The target is a promiscuous Hit-family phosphohydrolase, an adenosine phosphoramidase from Exiguobacterium, and the site poses a mixed chemical problem. Hydrophobic side chains on a short helix lie among loops bearing both greasy and polar groups. A binder, here a nanobody, must cover the former without burying the latter unpartnered.

Target sequence: MQKDNCIFCKIAKHEVPSHKVFENDEVLAFLDLSQVTKGHTLVIPKQHADHVYDLSVEDAQSVFAVVPEISRALQKETQAAGINILSNTGKVAGQSVSHFHIHLIPRHDKHDGFGAKWEVHNEDYTAEELAILANSISTHL

Starting nanobody: QVQLQESGGGLVQAGGSLRLSCAASGSIDSFYSITWYRQAPGKQREWVATMWYNGYLAYASSVEGRFTLSRDNAKNTVYLQMNSLKPEDTAVYYCNLFTSDDGYWGQGTQVTVSS

The predicted pose of the binder on its target:
Amino acid sequence: MQKDNCIFCKIAKHEVPSHKVFENDEVLAFLDLSQVTKGHTLVIPKQHADHVYDLSVEDAQSVFAVVPEISRALQKETQAAGINILSNTGKVAGQSVSHFHIHLIPRHDKHDGFGAKWEVHNEDYTAEELAILANSISTHL
Amino acid sequence: QVQLQESGGGLVQAGGSLRLSCAASGSIDSFYSITWYRQAPGKQREWVATMWYNGYLAYASSVEGRFTLSRDNAKNTVYLQMNSLKPEDTAVYYCNLFTSDDGYWGQGTQVTVSS
């Protein structure tokens, strides 16, 4: 359920302090200390899951159920023009703590402190290849 | 693996000072937090102070203004400076380090404050 060697589990058990934004029986939200932008918030399930792959359906529902209201509170407080909602899985994707979490990152403009590089590779694929790929992915569901 | 060793405990009269050290004996690629806890006989372990990776410091209200965290990067050591000690500060003090993937505990160091 929760792990003694996980800092986010300790925070969820209130054994290490945090700057809490929201809490219910299943979910905790608190400020990320890096504050990529003002109001940068983490949303975590209280039950430990390393990655999105380990997340139960119930925990996935619980976590995302609170994201809209926290996002609206962040917009009101920061006057943000937008928000990035992201979760990183694995070190290559930038996951720094091995406890599933969603980042809520308020956005004001393209120079505010958050950036993602998305190189487009659409020329590498035909429509037929994409249809085959979509079907292939579906076979693993 | 990282091993932690606390030192600097001892016997001191009320109003005195001690400096605890938490030294890492292995390579630390990164840390998320370093926390001091204390536990008096027959009581639950109590949070004392935390240093996060970004340098932010937090203290329990019972020690704020009296205890100070600091770090010596060259020695891989975190210090807890304890001033104006009270008999109520008597406990075994533990250092706890969290990385992104794991957590480590030291063996503890005894602090005894006589009245």

All structures and effects on binding come from computed models of the complex, not from measurement. Numbering runs sequentially along each chain, without an antibody scheme. Every mutation is in the nanobody, and each mutant is compared with the parent, the best design so far.

## Mutant 1: S30G

Ser30 in CDR1 makes no steady contact with the target. What does S30G do by removing its side chain?

Result: The ranking is essentially unchanged, and the parent stays. Gly30 makes no steady contact either, so the serine seems to contribute little.

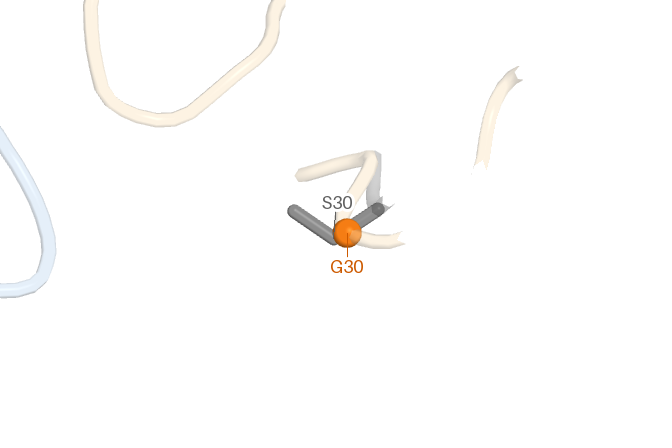
S30G, with no target residue near enough to draw; close-ups show the old side chain in gray, the new in orange and target residues in blue. Only one of the repeated predictions is pictured each time, with dashes for its possible hydrogen bonds; the description keeps to bonds found in a majority of the models.

## Mutant 2: S100L

Ser100 in CDR3 hydrogen-bonds to the backbone of target Ser96, and its own backbone pairs with that of target Ser98. How does the larger, nonpolar side chain of S100L fare?

Result: The mutant ranks far worse and is dropped. No reliable pose emerges, so its contacts are unknown. Leucine may be too bulky where the backbones meet.

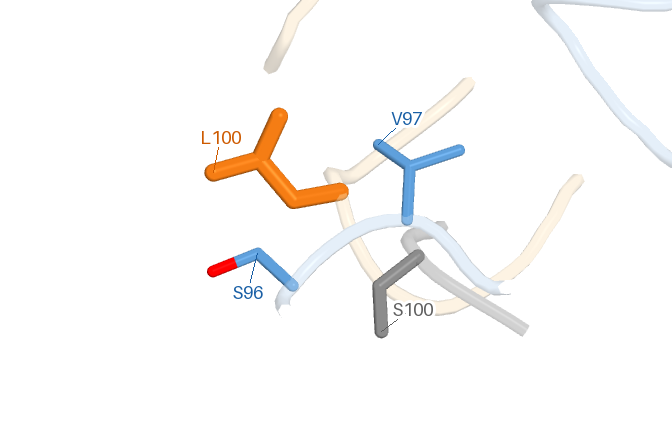
S100L beside target Ser96 and Val97.

## Mutant 3: A58M

Ala58 in CDR2 has no steady partner on the target. What follows when A58M lengthens it?

Result: Computed binding goes up, and A58M joins the parent. Met58 packs against target Pro17 and His19. Binder Tyr56 gains a hydrogen bond to His19, while binder Tyr53 stops packing on target Leu33. The flexible methionine probably covers ring surfaces that alanine cannot reach.

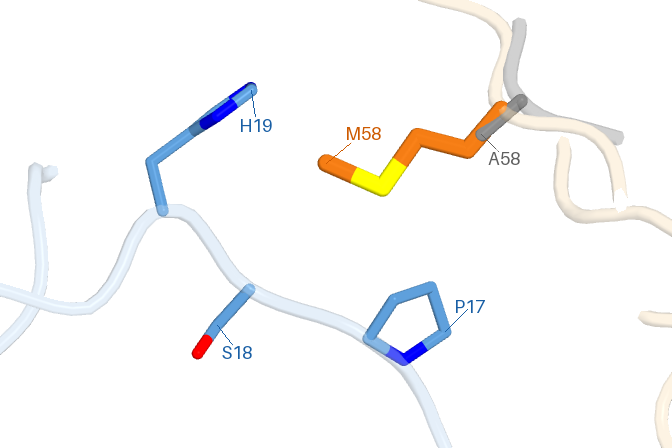
A58M with target Pro17, Ser18 and His19.

## Mutant 4: F98Y

Phe98 in CDR3 rests against target Asn5, Cys6, Ile7 and Lys10. Does the hydroxyl added by F98Y matter?

Result: The modelled interface holds about level, and Phe98 stays. Tyr98 keeps the packing and hydrogen-bonds to the backbone of target Asp4, but binder Tyr56 loses its packing on target His19. Gain and loss may cancel, or the new bond may merely replace one to water.

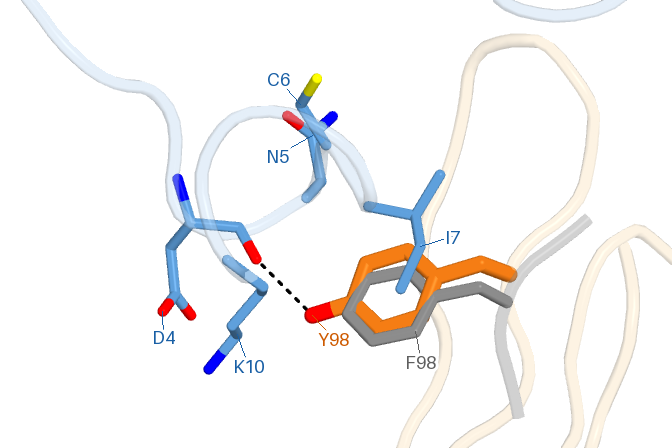
F98Y with target Asp4, Asn5, Cys6, Ile7 and Lys10.

## Mutant 5: Y53N

Tyr53 in CDR2 hydrogen-bonds to the backbone of target Ser34. What happens with Y53N, a shorter polar residue?

Result: This mutant ranks worse, so tyrosine remains. Asn53 finds no steady contact, presumably because it falls short of the loop. A new backbone hydrogen bond between binder Gly103 and target Asn5 does not compensate.

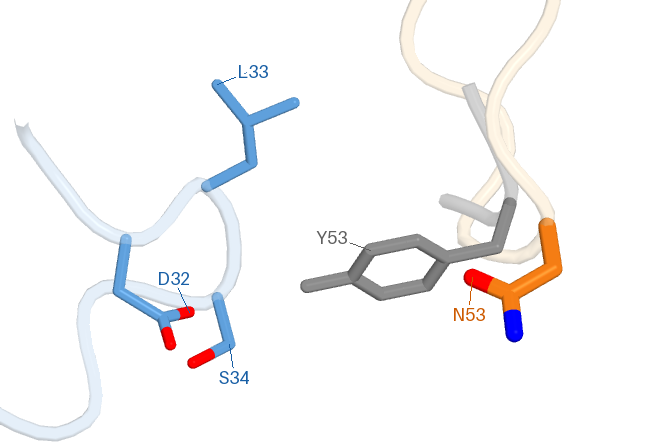
Y53N near target Asp32, Leu33 and Ser34.

## Mutant 6: F31I

Phe31 in CDR1 has no lasting contact with the target. What is the effect of F31I, trading its ring for a branched chain?

Result: The modelled interface improves, and F31I is carried forward. Ile31 also lacks steady contact, though binder Gly103 gains a backbone hydrogen bond with target Asn5. That bond also appears in the poorer Y53N mutant, so the contacts do not fully explain the gain. An indirect effect on loop shape is possible.

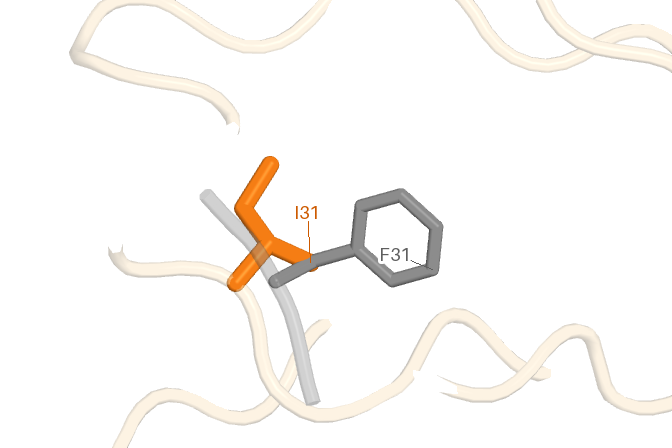
F31I, with no target residue close enough to show.

## Mutant 7: G103D

Gly103 in CDR3 now pairs its backbone with that of target Asn5. How does G103D, adding a charged side chain, affect the complex?

Result: Computed binding goes down sharply, and glycine stays. The mutant cannot be placed with confidence. Aspartate may crowd the backbone pairing, repel nearby target Asp4, or disfavor a conformation open to glycine.

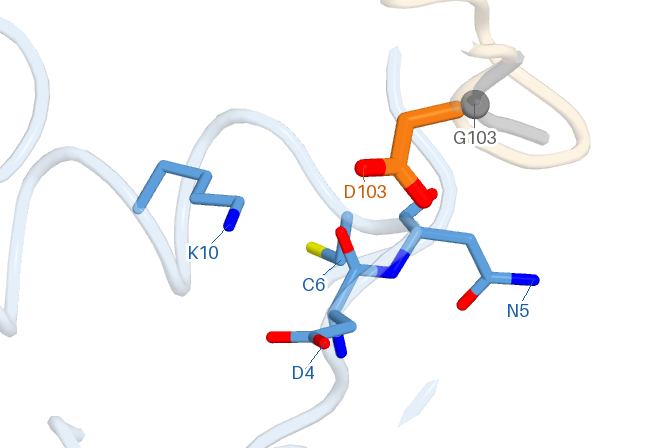
G103D laid onto the parent's pose, with target Asp4, Asn5, Cys6 and Lys10.

## Mutant 8: D102N

Asp102 in CDR3 hydrogen-bonds to target Asn5. D102N keeps the shape and removes the charge: what changes?

Result: The mutant ranks alongside the parent, which is retained. Asn102 only grazes Asn5, suggesting that neither the charge nor the hydrogen bond counts for much.

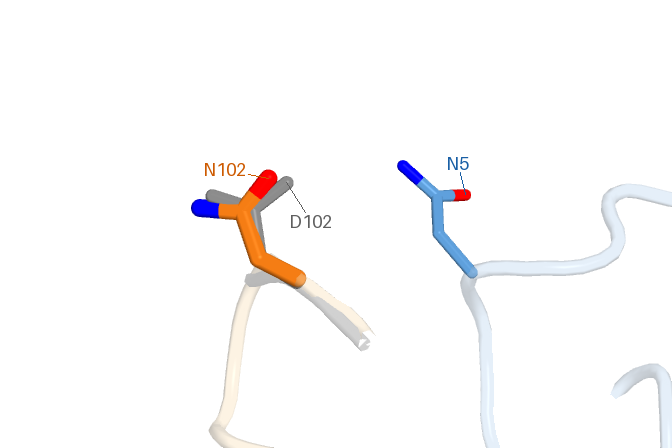
D102N next to target Asn5.

## Mutant 9: S30G

Ser30 still has no steady target contact, but its neighbor is now Ile31. How does S30G behave in this parent?

Result: Computed binding again hardly moves, and serine stays. Gly30 remains without a partner, and any extra flexibility brings no evident benefit.

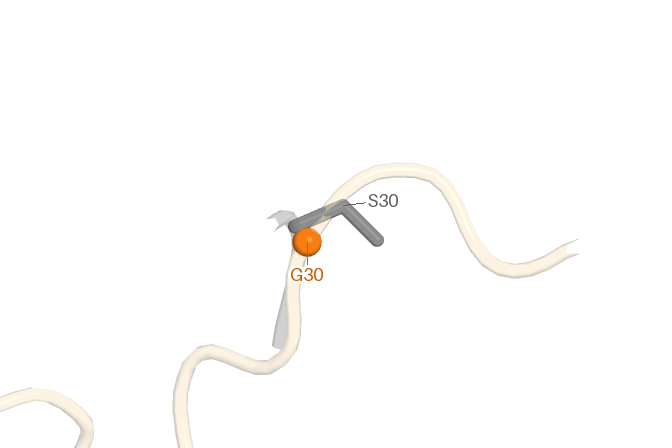
S30G in the updated parent, with no target residue in range.

## Mutant 10: S100A

In the current parent, Ser100 meets the target through its backbone hydrogen bond with Ser98. What comes of deleting its hydroxyl with S100A?

Result: There is no appreciable change in rank, so the parent stands. Ala100 preserves the backbone bond. Together with S100L, this suggests that small size matters here more than the hydroxyl.

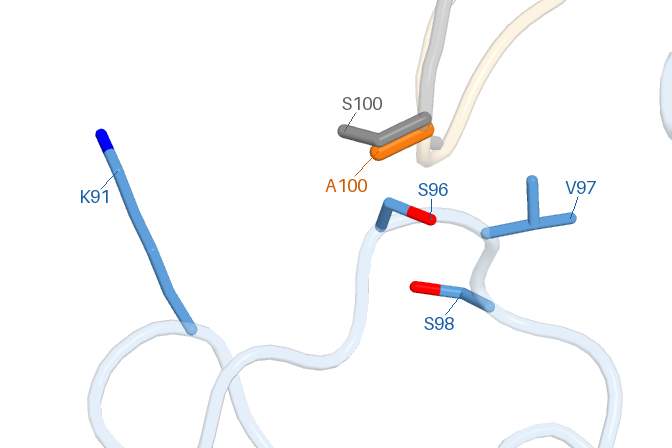
S100A with target Lys91, Ser96, Val97 and Ser98.

## Mutant 11: S33A

Ser33 in CDR1 just brushes target Ile7. What does the loss of a hydroxyl in S33A do here?

Result: The mutant ranks better and becomes the parent. Ala33 packs against Ile7. A methyl group likely suits this hydrocarbon neighbor better than a hydroxyl, which is costly to strip of water without a partner.

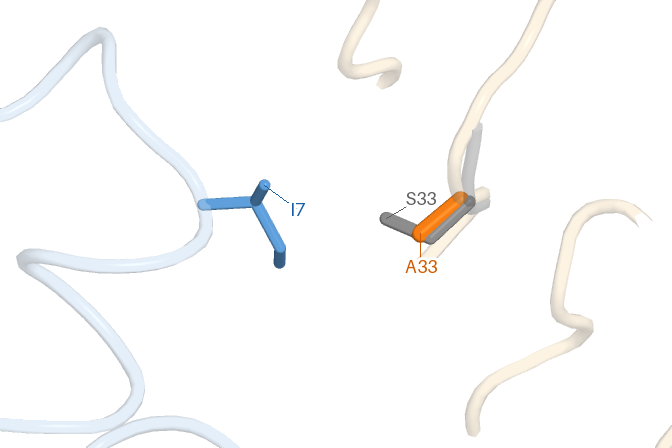
S33A beside target Ile7.

## Mutant 12: W52F

Trp52 in CDR2 spans target Ile7, Val16 and Leu33. How does the smaller ring of W52F compare?

Result: The modelled interface deteriorates, and tryptophan is kept. Phe52 touches Val16 and Leu33 but no longer packs on Ile7. Binder Ala33 also loses Ile7, and binder Met58 loses target His19. The broad indole seems necessary to bridge the patch and seat these other residues.

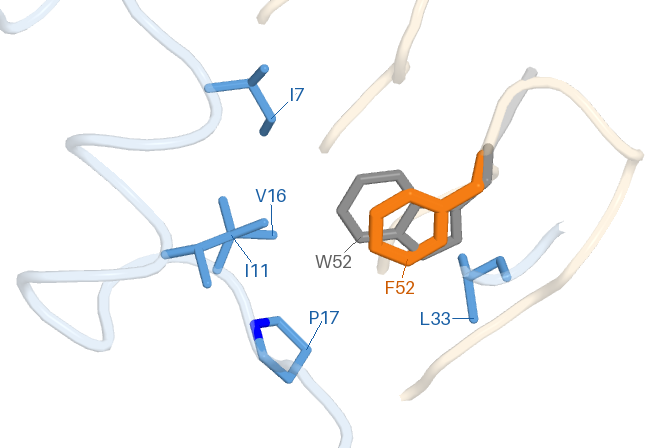
W52F among target Ile7, Ile11, Val16, Pro17 and Leu33.

## Mutant 13: F98M

Phe98 still lies on target Asn5, Cys6, Ile7 and Lys10. What happens when F98M swaps the ring for a flexible chain?

Result: Computed binding goes down, leaving the parent in place. Met98 touches the same residues, and the backbone of binder Asp101 gains a hydrogen bond to Asn5. However, binder Ala33 loses its packing on Ile7, and the hydrogen bonds from binder Tyr53 to target Ser34 and binder Gly103 to Asn5 disappear. A rigid ring may help hold the wider interface in register.

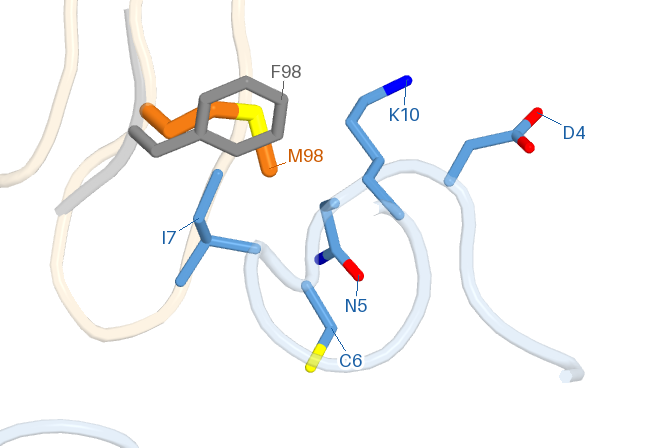
F98M against target Asp4, Asn5, Cys6, Ile7 and Lys10.

## Mutant 14: F98W

F98W puts a larger aromatic group where Phe98 meets target Asn5, Cys6, Ile7 and Lys10. What does the extra bulk do?

Result: It ranks worse than the parent and is set aside. Trp98 keeps those contacts, but binder Ala33 no longer packs on Ile7. The indole may be large enough to nudge the surfaces apart.

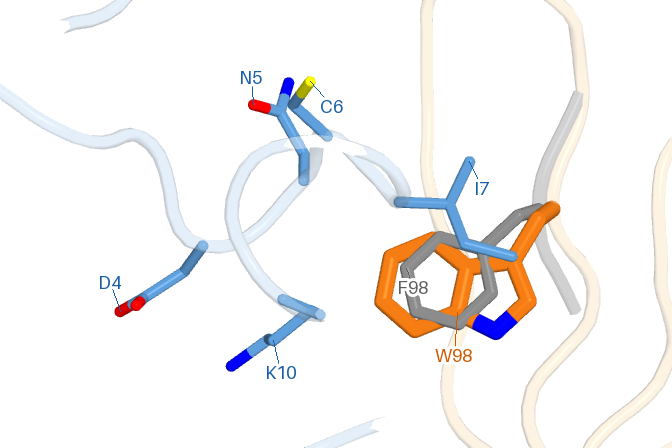
F98W alongside target Asp4, Asn5, Cys6, Ile7 and Lys10.

## Mutant 15: F98P

F98P replaces the same ring, packed on target Asn5, Cys6, Ile7 and Lys10, with a residue that constrains the backbone. How does the interface respond?

Result: The modelled interface deteriorates severely, with no trustworthy pose, and Phe98 remains. Proline removes the aromatic surface and a backbone NH, so it probably both sacrifices packing and distorts CDR3.

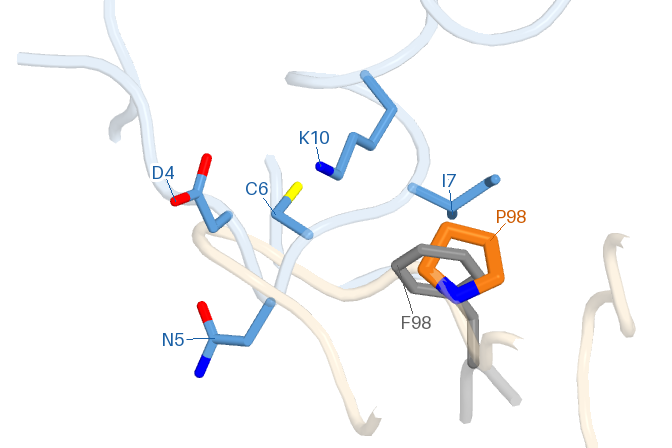
F98P overlaid on the parent's pose, with target Asp4, Asn5, Cys6, Ile7 and Lys10.

## Mutant 16: D102S

Asp102 retains its hydrogen bond to target Asn5. What does D102S, short and uncharged, do in its place?

Result: The ranking stays about the same, and the parent is kept. Ser102 makes only slight contact with Asn5, and binder Asp101 loses its hydrogen bond to target Ser98. As with D102N, these polar contacts appear dispensable.

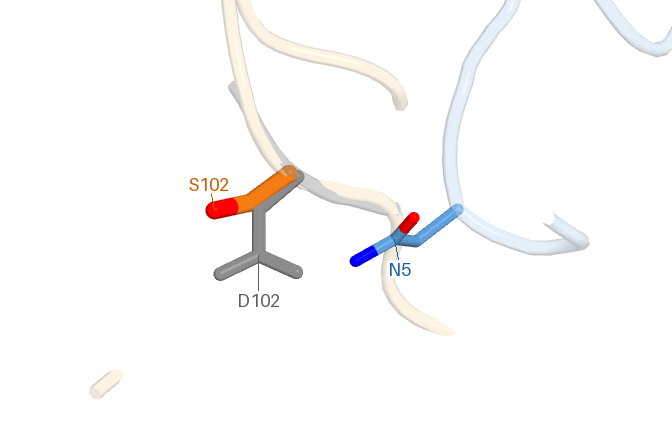
D102S near target Asn5.

## What the target wants

The best design carries F31I, S33A and A58M. It ranks far better than the start, with a confidently predicted interface.

Final nanobody: QVQLQESGGGLVQAGGSLRLSCAASGSIDSIYAITWYRQAPGKQREWVATMWYNGYLMYASSVEGRFTLSRDNAKNTVYLQMNSLKPEDTAVYYCNLFTSDDGYWGQGTQVTVSS

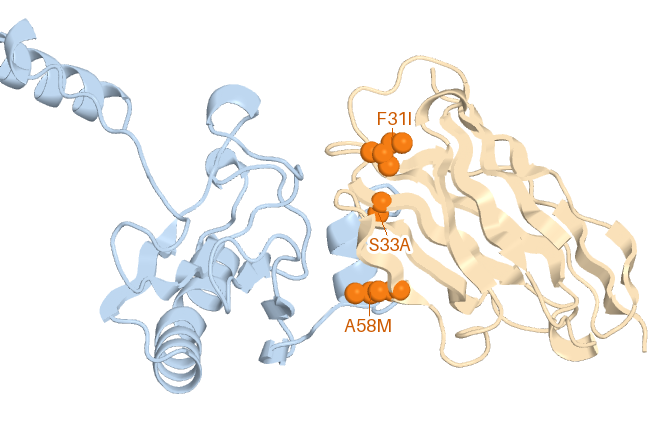
The whole final complex, with the target in pale blue, the binder in pale orange and the changed side chains as orange spheres.

The predictions favor close nonpolar packing around target Ile7, supplied by binder Tyr32, Ala33, Trp52 and Phe98. Position 33 prefers alanine to serine, position 52 wants a broad ring that also reaches target Val16 and Leu33, and position 98 suits phenylalanine or tyrosine. Nearby, the models favor a long hydrophobic side chain at 58 over target Pro17 and His19, and tyrosine's reach at 53 toward target Asp32 and Ser34. Isoleucine is preferred to phenylalanine at 31, for unclear reasons.

In CDR3, they favor serine or alanine at 100 and glycine at 103, where the binder's backbone pairs with target Ser98 and Asn5. Positions 30 and 102 tolerate the substitutions tried. The predictions argue against shrinking the aromatics at 52 and 53, against methionine or tryptophan at 98, and most strongly against proline at 98, leucine at 100 and aspartate at 103.